# Tuning a minibinder against a cyanobacterial putative restriction endonuclease domain

The target, from a putative restriction endonuclease domain-containing protein of Cyanophyceae: MITIAKWSVEDYHKIIETGILNDRPVELLEGTIIEMSPESPLHRKKCDAVADYLRDKLKGYAKVYEAHPITLSTSEPEPNIAIVRLPVSLYDNHHPYPEDIYWLIEISDKTLTKDLQQKRLIYAQAGIKEYWVIDVEKRELKVFKNLLNRNYQQEETYTKWTI

The starting binder, 88 residues long: MTEVELIARYLQPYERALRALRRIDRAIERHGVPDREELISAALSKMPEALQSGSREDLEGEYEELVEEIERGEGERARRRLLLWRRR

This is the structural model for those sequences.
């Protein structure tokens, strides 16, 4: 039997502090350091557009982060978009915690399974009350909400024709 | 249809609640209610919960009650009620 070493968030921060990962885009998911693939220009443009829209709607009321780490109990992911409480000085010495986060958004073109399965479970277990996945190919918005016992009790799918 | 258009249509039913939130903010400033950032954070924390219940009209009504309390000079009571929302 092979046992894969799991890293705590504290250990992960120490590894980052050494500088050995400085040139590698990584995130920590359930104790495993995951290297992220280069992002396509189109995917970045879609994330920017969504973030700019939300910044306009939430100006003065929330901070919209793009690809910014959030700190959970066993993970430190970098969701495409995180909507978090103000003031931003709360994040001078740590990334947003679940109690700071209003909701998260993943914009999925090549990572749909990861976003709908692995990340959904991670965010629900961390207490993130609402999670959105935008399916770029199908042009659908999936909303996971009604968090109870570390599980989203409600999953809704919206398209142009159902809204 | 863009990703932005999809999100905008999803959020359209909450537009009244967003307008009422802005009225809370103006009332807080007008009446000098302390802890603006904490209070706005508390009010915003309620929006995901309203989406879960599907009761977006109830959220607008709750926000408007807070506006009325603040405008009547009952800002401390409104402040306490908002802070209880965050602890849930």
């Amino acid at each position: 039997m092979i046992t894969i070493a799991k890293w705590s968030v504290e250990d992960y921060h120490k590894i980052i502090e050494t500088g050995i990962l400085n040139d590698r885009p990584v995130e920590l998911l359930e104790g495993t350091i995951i290297e992220m693939s280069p992002e396509s220009p189109l995917h970045r443009k879609k994330c920017d557009a969504v973030a700019d829209y939300l910044r306009d709607k939430l100006k003065g009321y929330a901070k919209v982060y793009e690809a910014h780490p959030i700190t959970l109990s066993t993970s430190e992911p970098e969701p495409n978009i995180a909507i978090v409480r103000l003031p931003v000085s709360l994040y001078d010495n740590h990334h947003p915690y679940p109690e700071d986060i209003y909701w998260l958004i993943e914009i999925s073109d090549k990572t749909l399974t990861k976003d709908l399965q692995q990340k959904r479970l991670i965010y629900a277990q961390a207490g993130i009350k609402e999670y959105w996945v935008i399916d770029v190919e199908k042009r659908e918005l999936k909303v996971f909400k009604n968090l109870l016992n570390r599980n989203y009790q409600q999953e809704e799918t919206y398209t142009k024709w159902t809204i | 249809m863009t990703e932005v258009e999809l999100i905008a249509r999803y959020l359209q039913p909450y537009e009244r609640a967003l307008r009422a939130l802005r009225r809370i903010d103006r009332a807080i400033e007008r009446h000098g209610v302390p802890d603006r950032e904490e209070l706005i954070s508390a009010a915003l924390s309620k929006m995901p919960e309203a989406l879960q219940s599907g009761s977006r009209e109830d959220l607008e009504g709750e926000y408007e009650e807070l506006v009325e309390e603040i405008e009547r000079g009952e800002g401390e009571r409104a402040r306490r009620r908002l802070l209880l929302w965050r602890r849930r």

Two binder helices cover the site. Helix 1 lies along a largely hydrophobic target surface that includes V50, Y53, W132, I134 and L141. Helix 2 runs past target Y61 and Y102 toward the more polar K129, E130, K145 and N146. All structures and outcomes here come from computational prediction, with no assay behind them.

Each mutant is built on the best design so far, called the template. Residues belong to the binder unless marked as the target's.

## Helix 2 near target G60 and Y102

R36W replaces an arginine that hydrogen bonds to the backbone of target G60. Set against the template, the mutant's predicted affinity comes out behind. It cannot be placed reliably on the target, so loss of that bond is only a possible explanation.

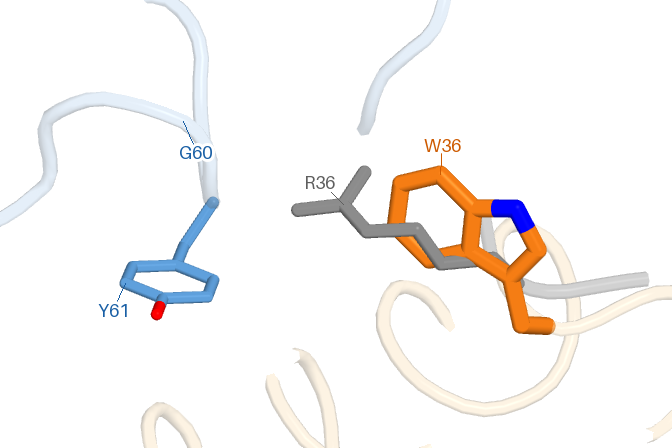
R36W laid onto the earlier design's pose near target G60 and Y61, with the old side chain gray, the new one orange and target residues blue. Only one of the repeated predictions is pictured each time, with dashes for its possible hydrogen bonds; the discussion ignores those that don't recur across predictions.

S45L changes a serine resting against target Y102. In silico, affinity improves over the template, and S45L is carried forward. Leucine meets the same tyrosine and plausibly offers its ring more nonpolar surface. Other contacts shift too: R9 reaches target K160, while S41 and L51 lose backbone hydrogen bonds.

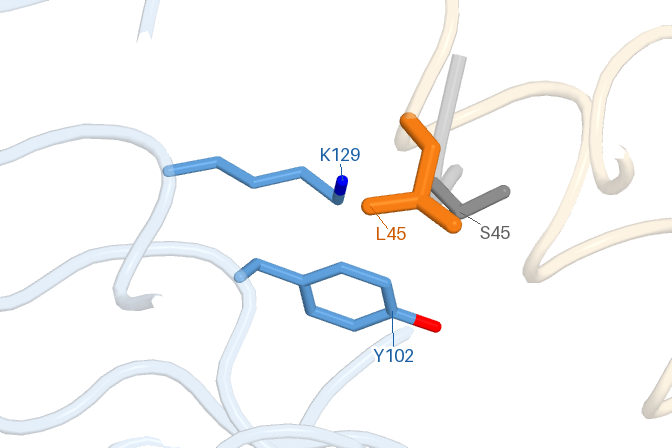
S45L beside target Y102 and K129.

## Around target I163, N146 and W132

R9A and Q52P come together. R9 touches target K160 and I163 and bonds to the former's backbone, while Q52 lies against target K145 and N146. Modelled binding holds steady, so the template stays. A9 still touches target I163, and P52 meets target K145 and Q154. Neither original side chain seems essential in this template.

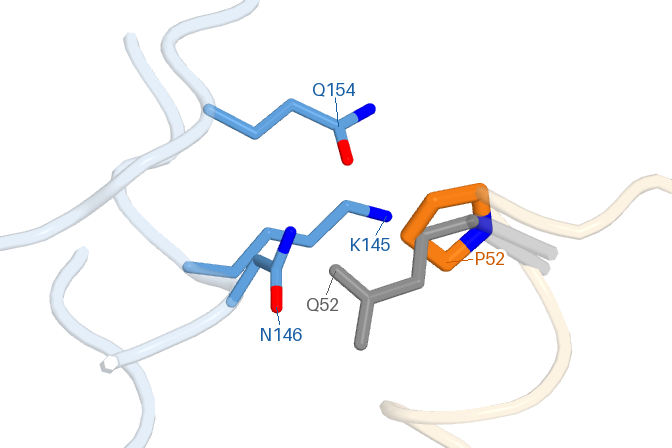
Q52P with target K145, N146 and Q154.

L11M swaps a leucine that contacts target W132. Here predicted binding is on par with the template's, and leucine stays. Methionine touches the same tryptophan, apparently trading one medium-sized hydrophobic side chain for an equivalent one.

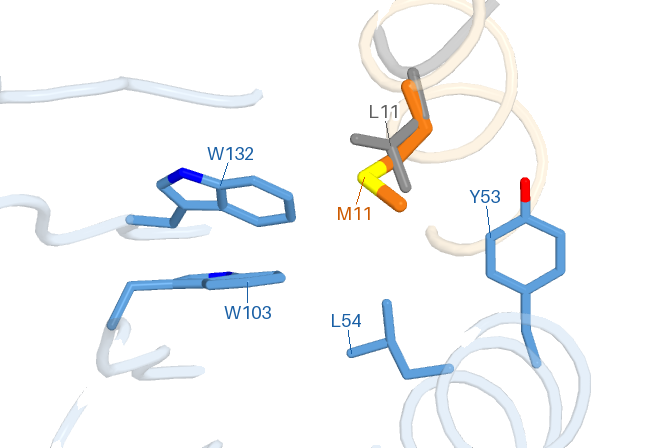
L11M among target Y53, L54, W103 and W132.

R9A alone removes the arginine that reaches target K160 and I163. Its computed affinity comes out even with the template's, and it is not kept. Only the contact with target I163 survives, suggesting that arginine's hydrogen bond adds little.

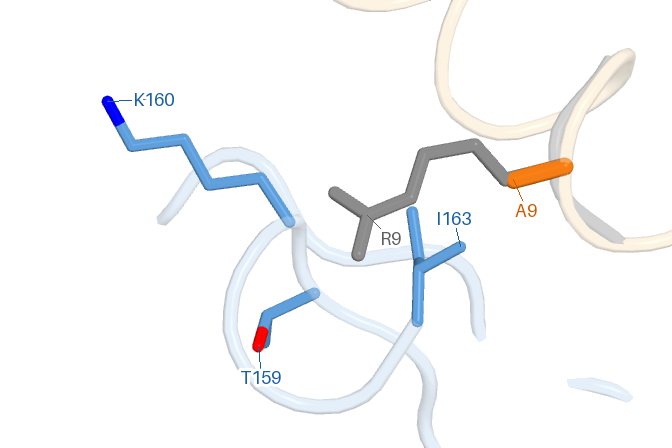
R9A near target T159, K160 and I163.

L11F and L44M change two leucines, the first against target W132 and the second against target Y61 and Y102. Affinity improves in silico, and both join the template. F11 touches target Y53, L54, K57, L58, W103 and W132, whereas M44 keeps only target Y102. A ring filling this hydrophobic pocket is an attractive explanation, but neither mutation is tested alone.

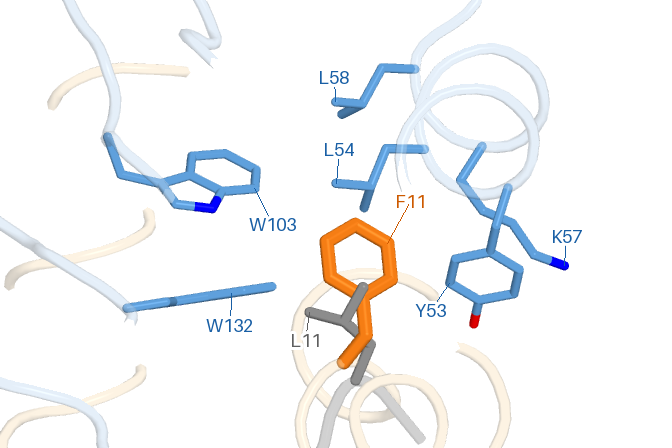
L11F among target Y53, L54, K57, L58, W103 and W132.

## The surface from target L58 to W103

L21M and M44F alter residues that touch target Y61 and Y102, respectively. Predicted binding drops, and the pair is set aside. M21 keeps its contact, while F44 spreads across target L58, Y61, A62, Y102 and W103. A rigid ring may fit poorly despite touching more, though the contacts alone do not explain the decline.

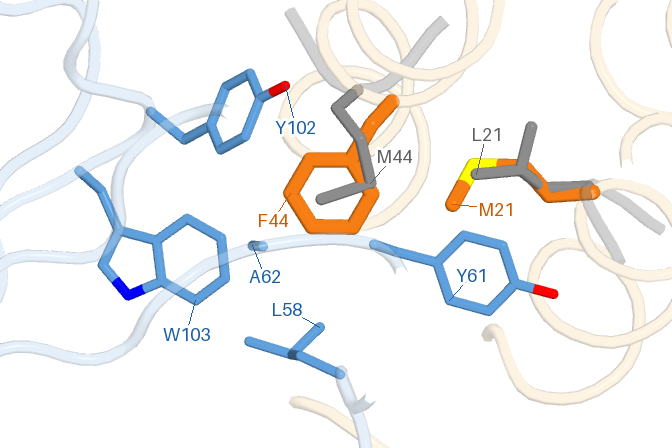
M44F and L21M with target L58, Y61, A62, Y102 and W103.

Y14E and L18D replace a tyrosine hydrogen bonded to target E130 and a leucine lying on target L58. This mutant's predicted binding is far weaker than the template's, and no dependable structure of the complex emerges. Glutamate could repel target E130, and aspartate would put a charge against a hydrophobic side chain. Either or both may be responsible.

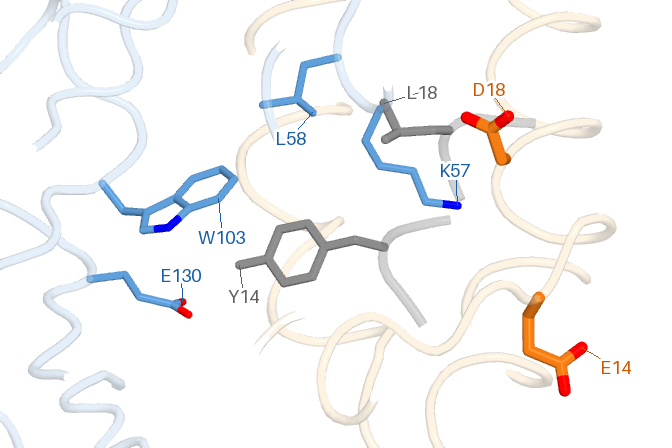
L18D and Y14E with target K57, L58, W103 and E130.

P48M replaces a helix 2 proline that sits against target E130. Its modelled affinity comes out far ahead, making this the new template. M48 lies against target Y102 and W103, and nearby Q52 gains a hydrogen bond to the target Y102 backbone and a contact with target K129. Flexible methionine probably suits the aromatic pair, and removing proline may also steady the helix.

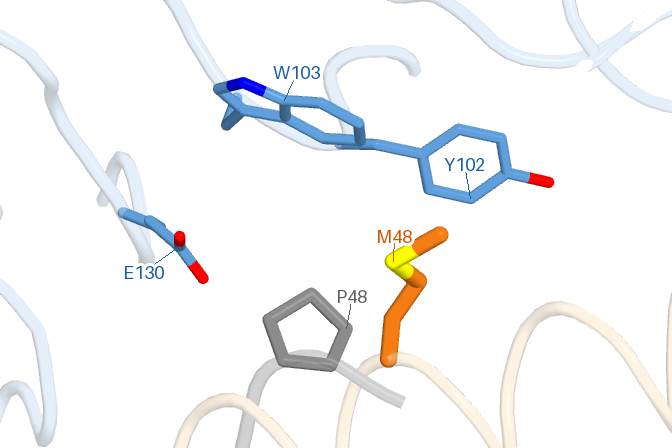
P48M beside target Y102, W103 and E130.

R9E and M48W change that methionine, on target Y102 and W103, along with an arginine that now bonds to the target T159 backbone and touches target I163. In silico, affinity declines sharply, so neither is kept. E9 only grazes the target. W48 retains both aromatic partners and bonds to the target Y102 backbone, but Q52 loses its bonds to that backbone and to target E130. The bulky indole may displace Q52, although R9E could contribute to the loss.

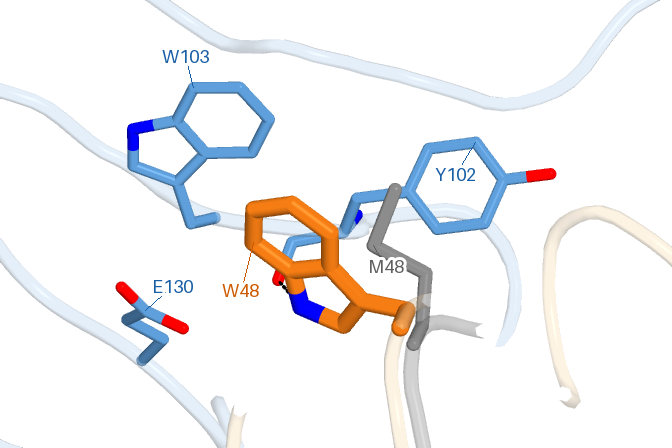
M48W beside target Y102, W103 and E130.

## Around target Y53, Y61 and E130

A8M lengthens an alanine that just brushes target Y53. Binding holds steady in the model, and the template is unchanged. Methionine makes fuller contact with the tyrosine, but that extra surface appears to be worth little.

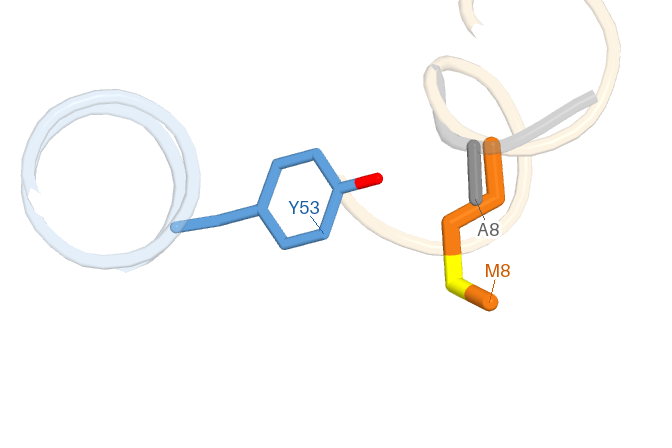
A8M next to target Y53.

I40W enlarges an isoleucine resting on target Y61. Binding is predicted to be far weaker than the template's. W40 still touches that tyrosine and adds target L86, while Q52 loses touch with target K129. The large ring may nudge helix 2 out of its preferred position.

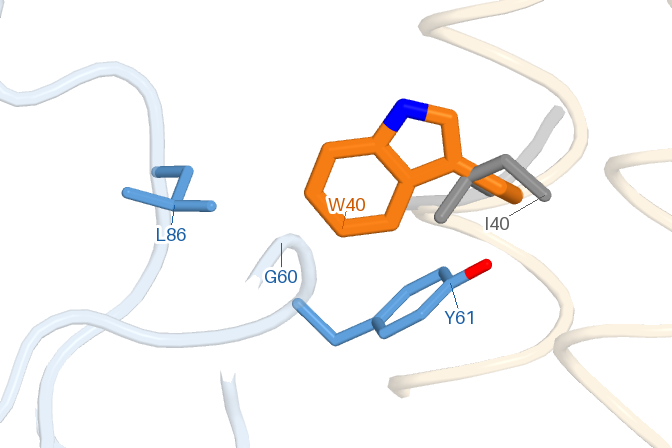
I40W with target G60, Y61 and L86.

L21M, now alone, changes another neighbor of target Y61. Its predicted affinity comes out even, so leucine stays. Methionine preserves the contact, which points toward M44F as the likelier cause of the earlier pair's decline, although the template has since changed.

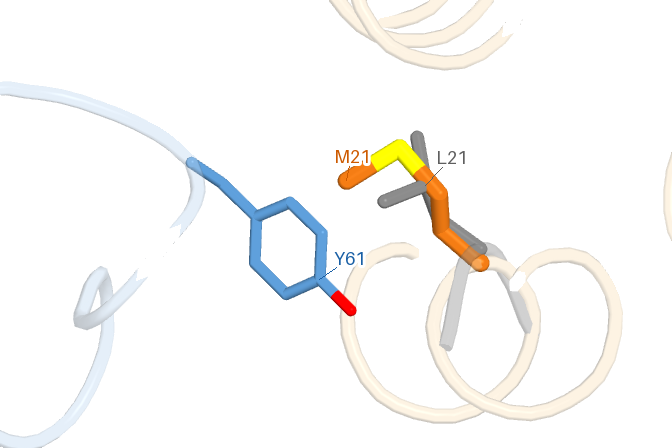
L21M next to target Y61.

Q52A trims a glutamine that touches target K129 and hydrogen bonds to target E130 and the target Y102 backbone. Computed affinity declines relative to the template. Alanine keeps only the position's backbone-to-backbone bond with target N146. Since proline was tolerated here before P48M, glutamine seems to matter once its side chain can form this polar network.

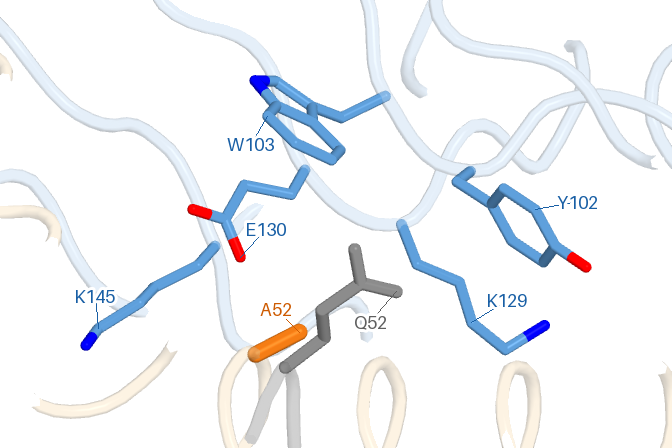
Q52A with target Y102, W103, K129, E130 and K145.

D25I and M44W replace an aspartate hydrogen bonded to target Y61 and a methionine touching target Y61 and Y102. Modelled binding drops, and the template stands. I25 keeps contact but cannot make the bond. W44 adds target L58, while Y14 loses its bond to target E130. Lost polar contacts, excess bulk or both could account for the result.

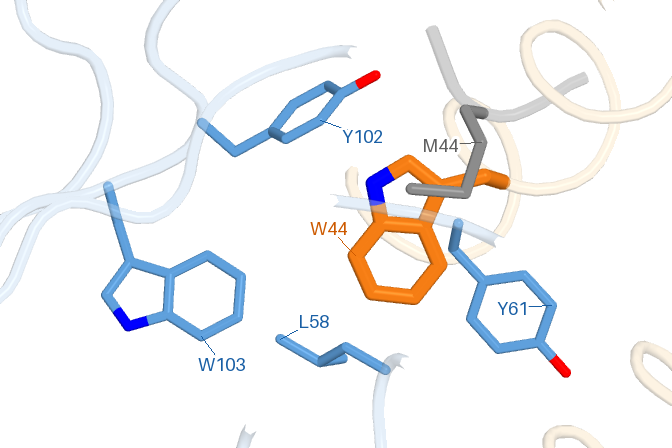
M44W with target L58, Y61, Y102 and W103.

A8G removes the methyl group that lightly touches target Y53. Expected binding is on par with the template's, and alanine stays. Glycine also skims the tyrosine. Taken with A8M, this suggests that side-chain size matters little here.

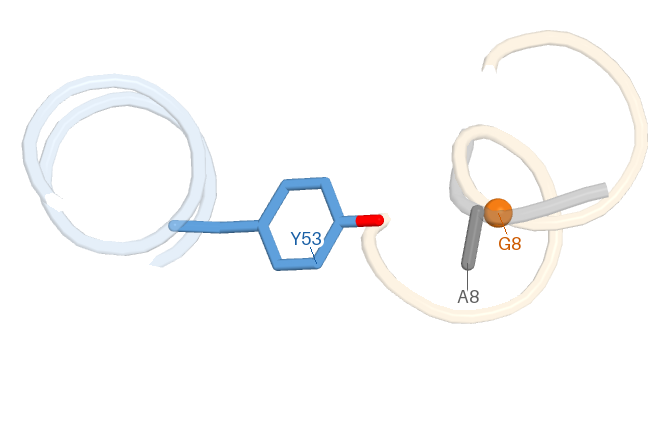
A8G next to target Y53.

Y14L and Q52T change two residues that hydrogen bond to target E130, with Q52 also bonding to the backbones of target Y102 and N146. Predicted affinity comes out far behind the template's. L14 has no consistent target contact, and T52 touches only target K145. Dismantling the polar network is the likely cause, though each mutation's share is unknown.

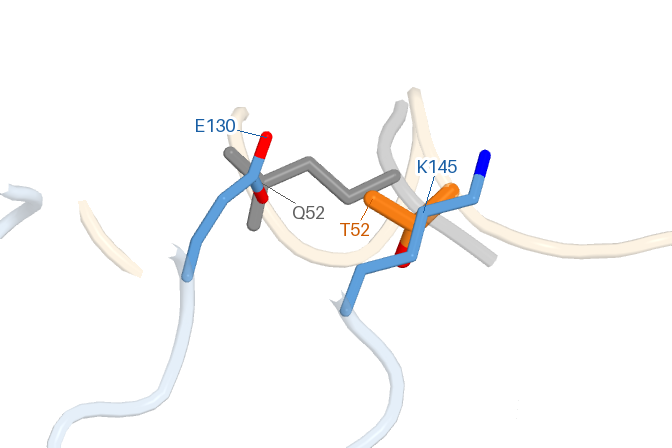
Q52T near target E130 and K145, with the old binder laid onto the new pose.

F11L and S53I change the ring nestled among target L54, K57, W103 and W132 and a serine that scarcely reaches target N146. In silico, affinity declines steeply, and neither is kept. L11 touches only target W132, I53 stays peripheral, and Y14 loses its bond to target E130. An underfilled pocket seems likely, but S53I cannot be ruled out.

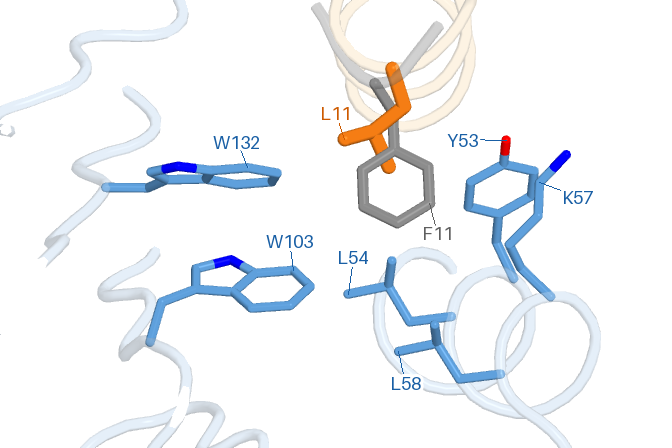
F11L among target Y53, L54, K57, L58, W103 and W132.

## The whole interface

The best design carries L11F, L44M, S45L and P48M, and is predicted to bind far better than the start: MTEVELIARYFQPYERALRALRRIDRAIERHGVPDREELISAAMLKMMEALQSGSREDLEGEYEELVEEIERGEGERARRRLLLWRRR

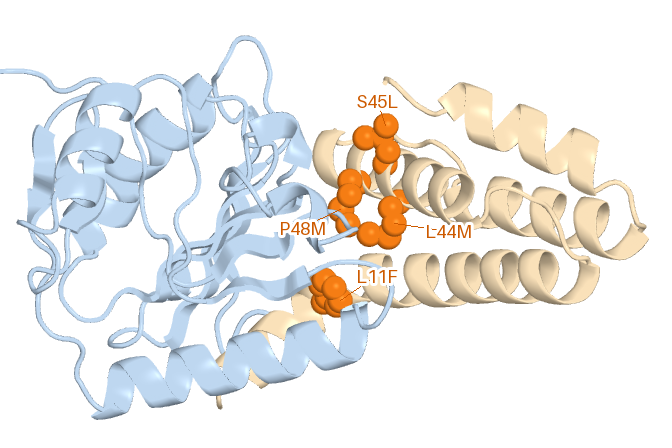
The final complex, with the target pale blue, the binder pale orange and side chains that differ from the start as orange spheres.

On helix 1, the predictions favor a hydrophobic face of I7, Y10 and F11 around target W132, although the evidence for phenylalanine comes from paired mutations. The best design also keeps Y14 bonded to target E130, L18 against target L58 and D25 bonded to target Y61. Salt bridges from E3 and E15 to target K46 and K57 are present but untested.

On helix 2, they favor moderately sized hydrophobic side chains against target Y61, Y102 and W103: I40, M44 and especially M48, with Q52 alongside to supply hydrogen bonds. Leucine is favored over serine at 45, though it makes no steady contact in the final complex.

Positions 8, 9 and 21 tolerate the single mutations tried. The predictions argue against tryptophan at 36 or 40, and against shortening Q52 once M48 is present. On paired evidence, they also disfavor aromatic rings at 44 or 48 and acidic residues at 14 and 18. A side chain that touches more of this target does not necessarily improve predicted binding.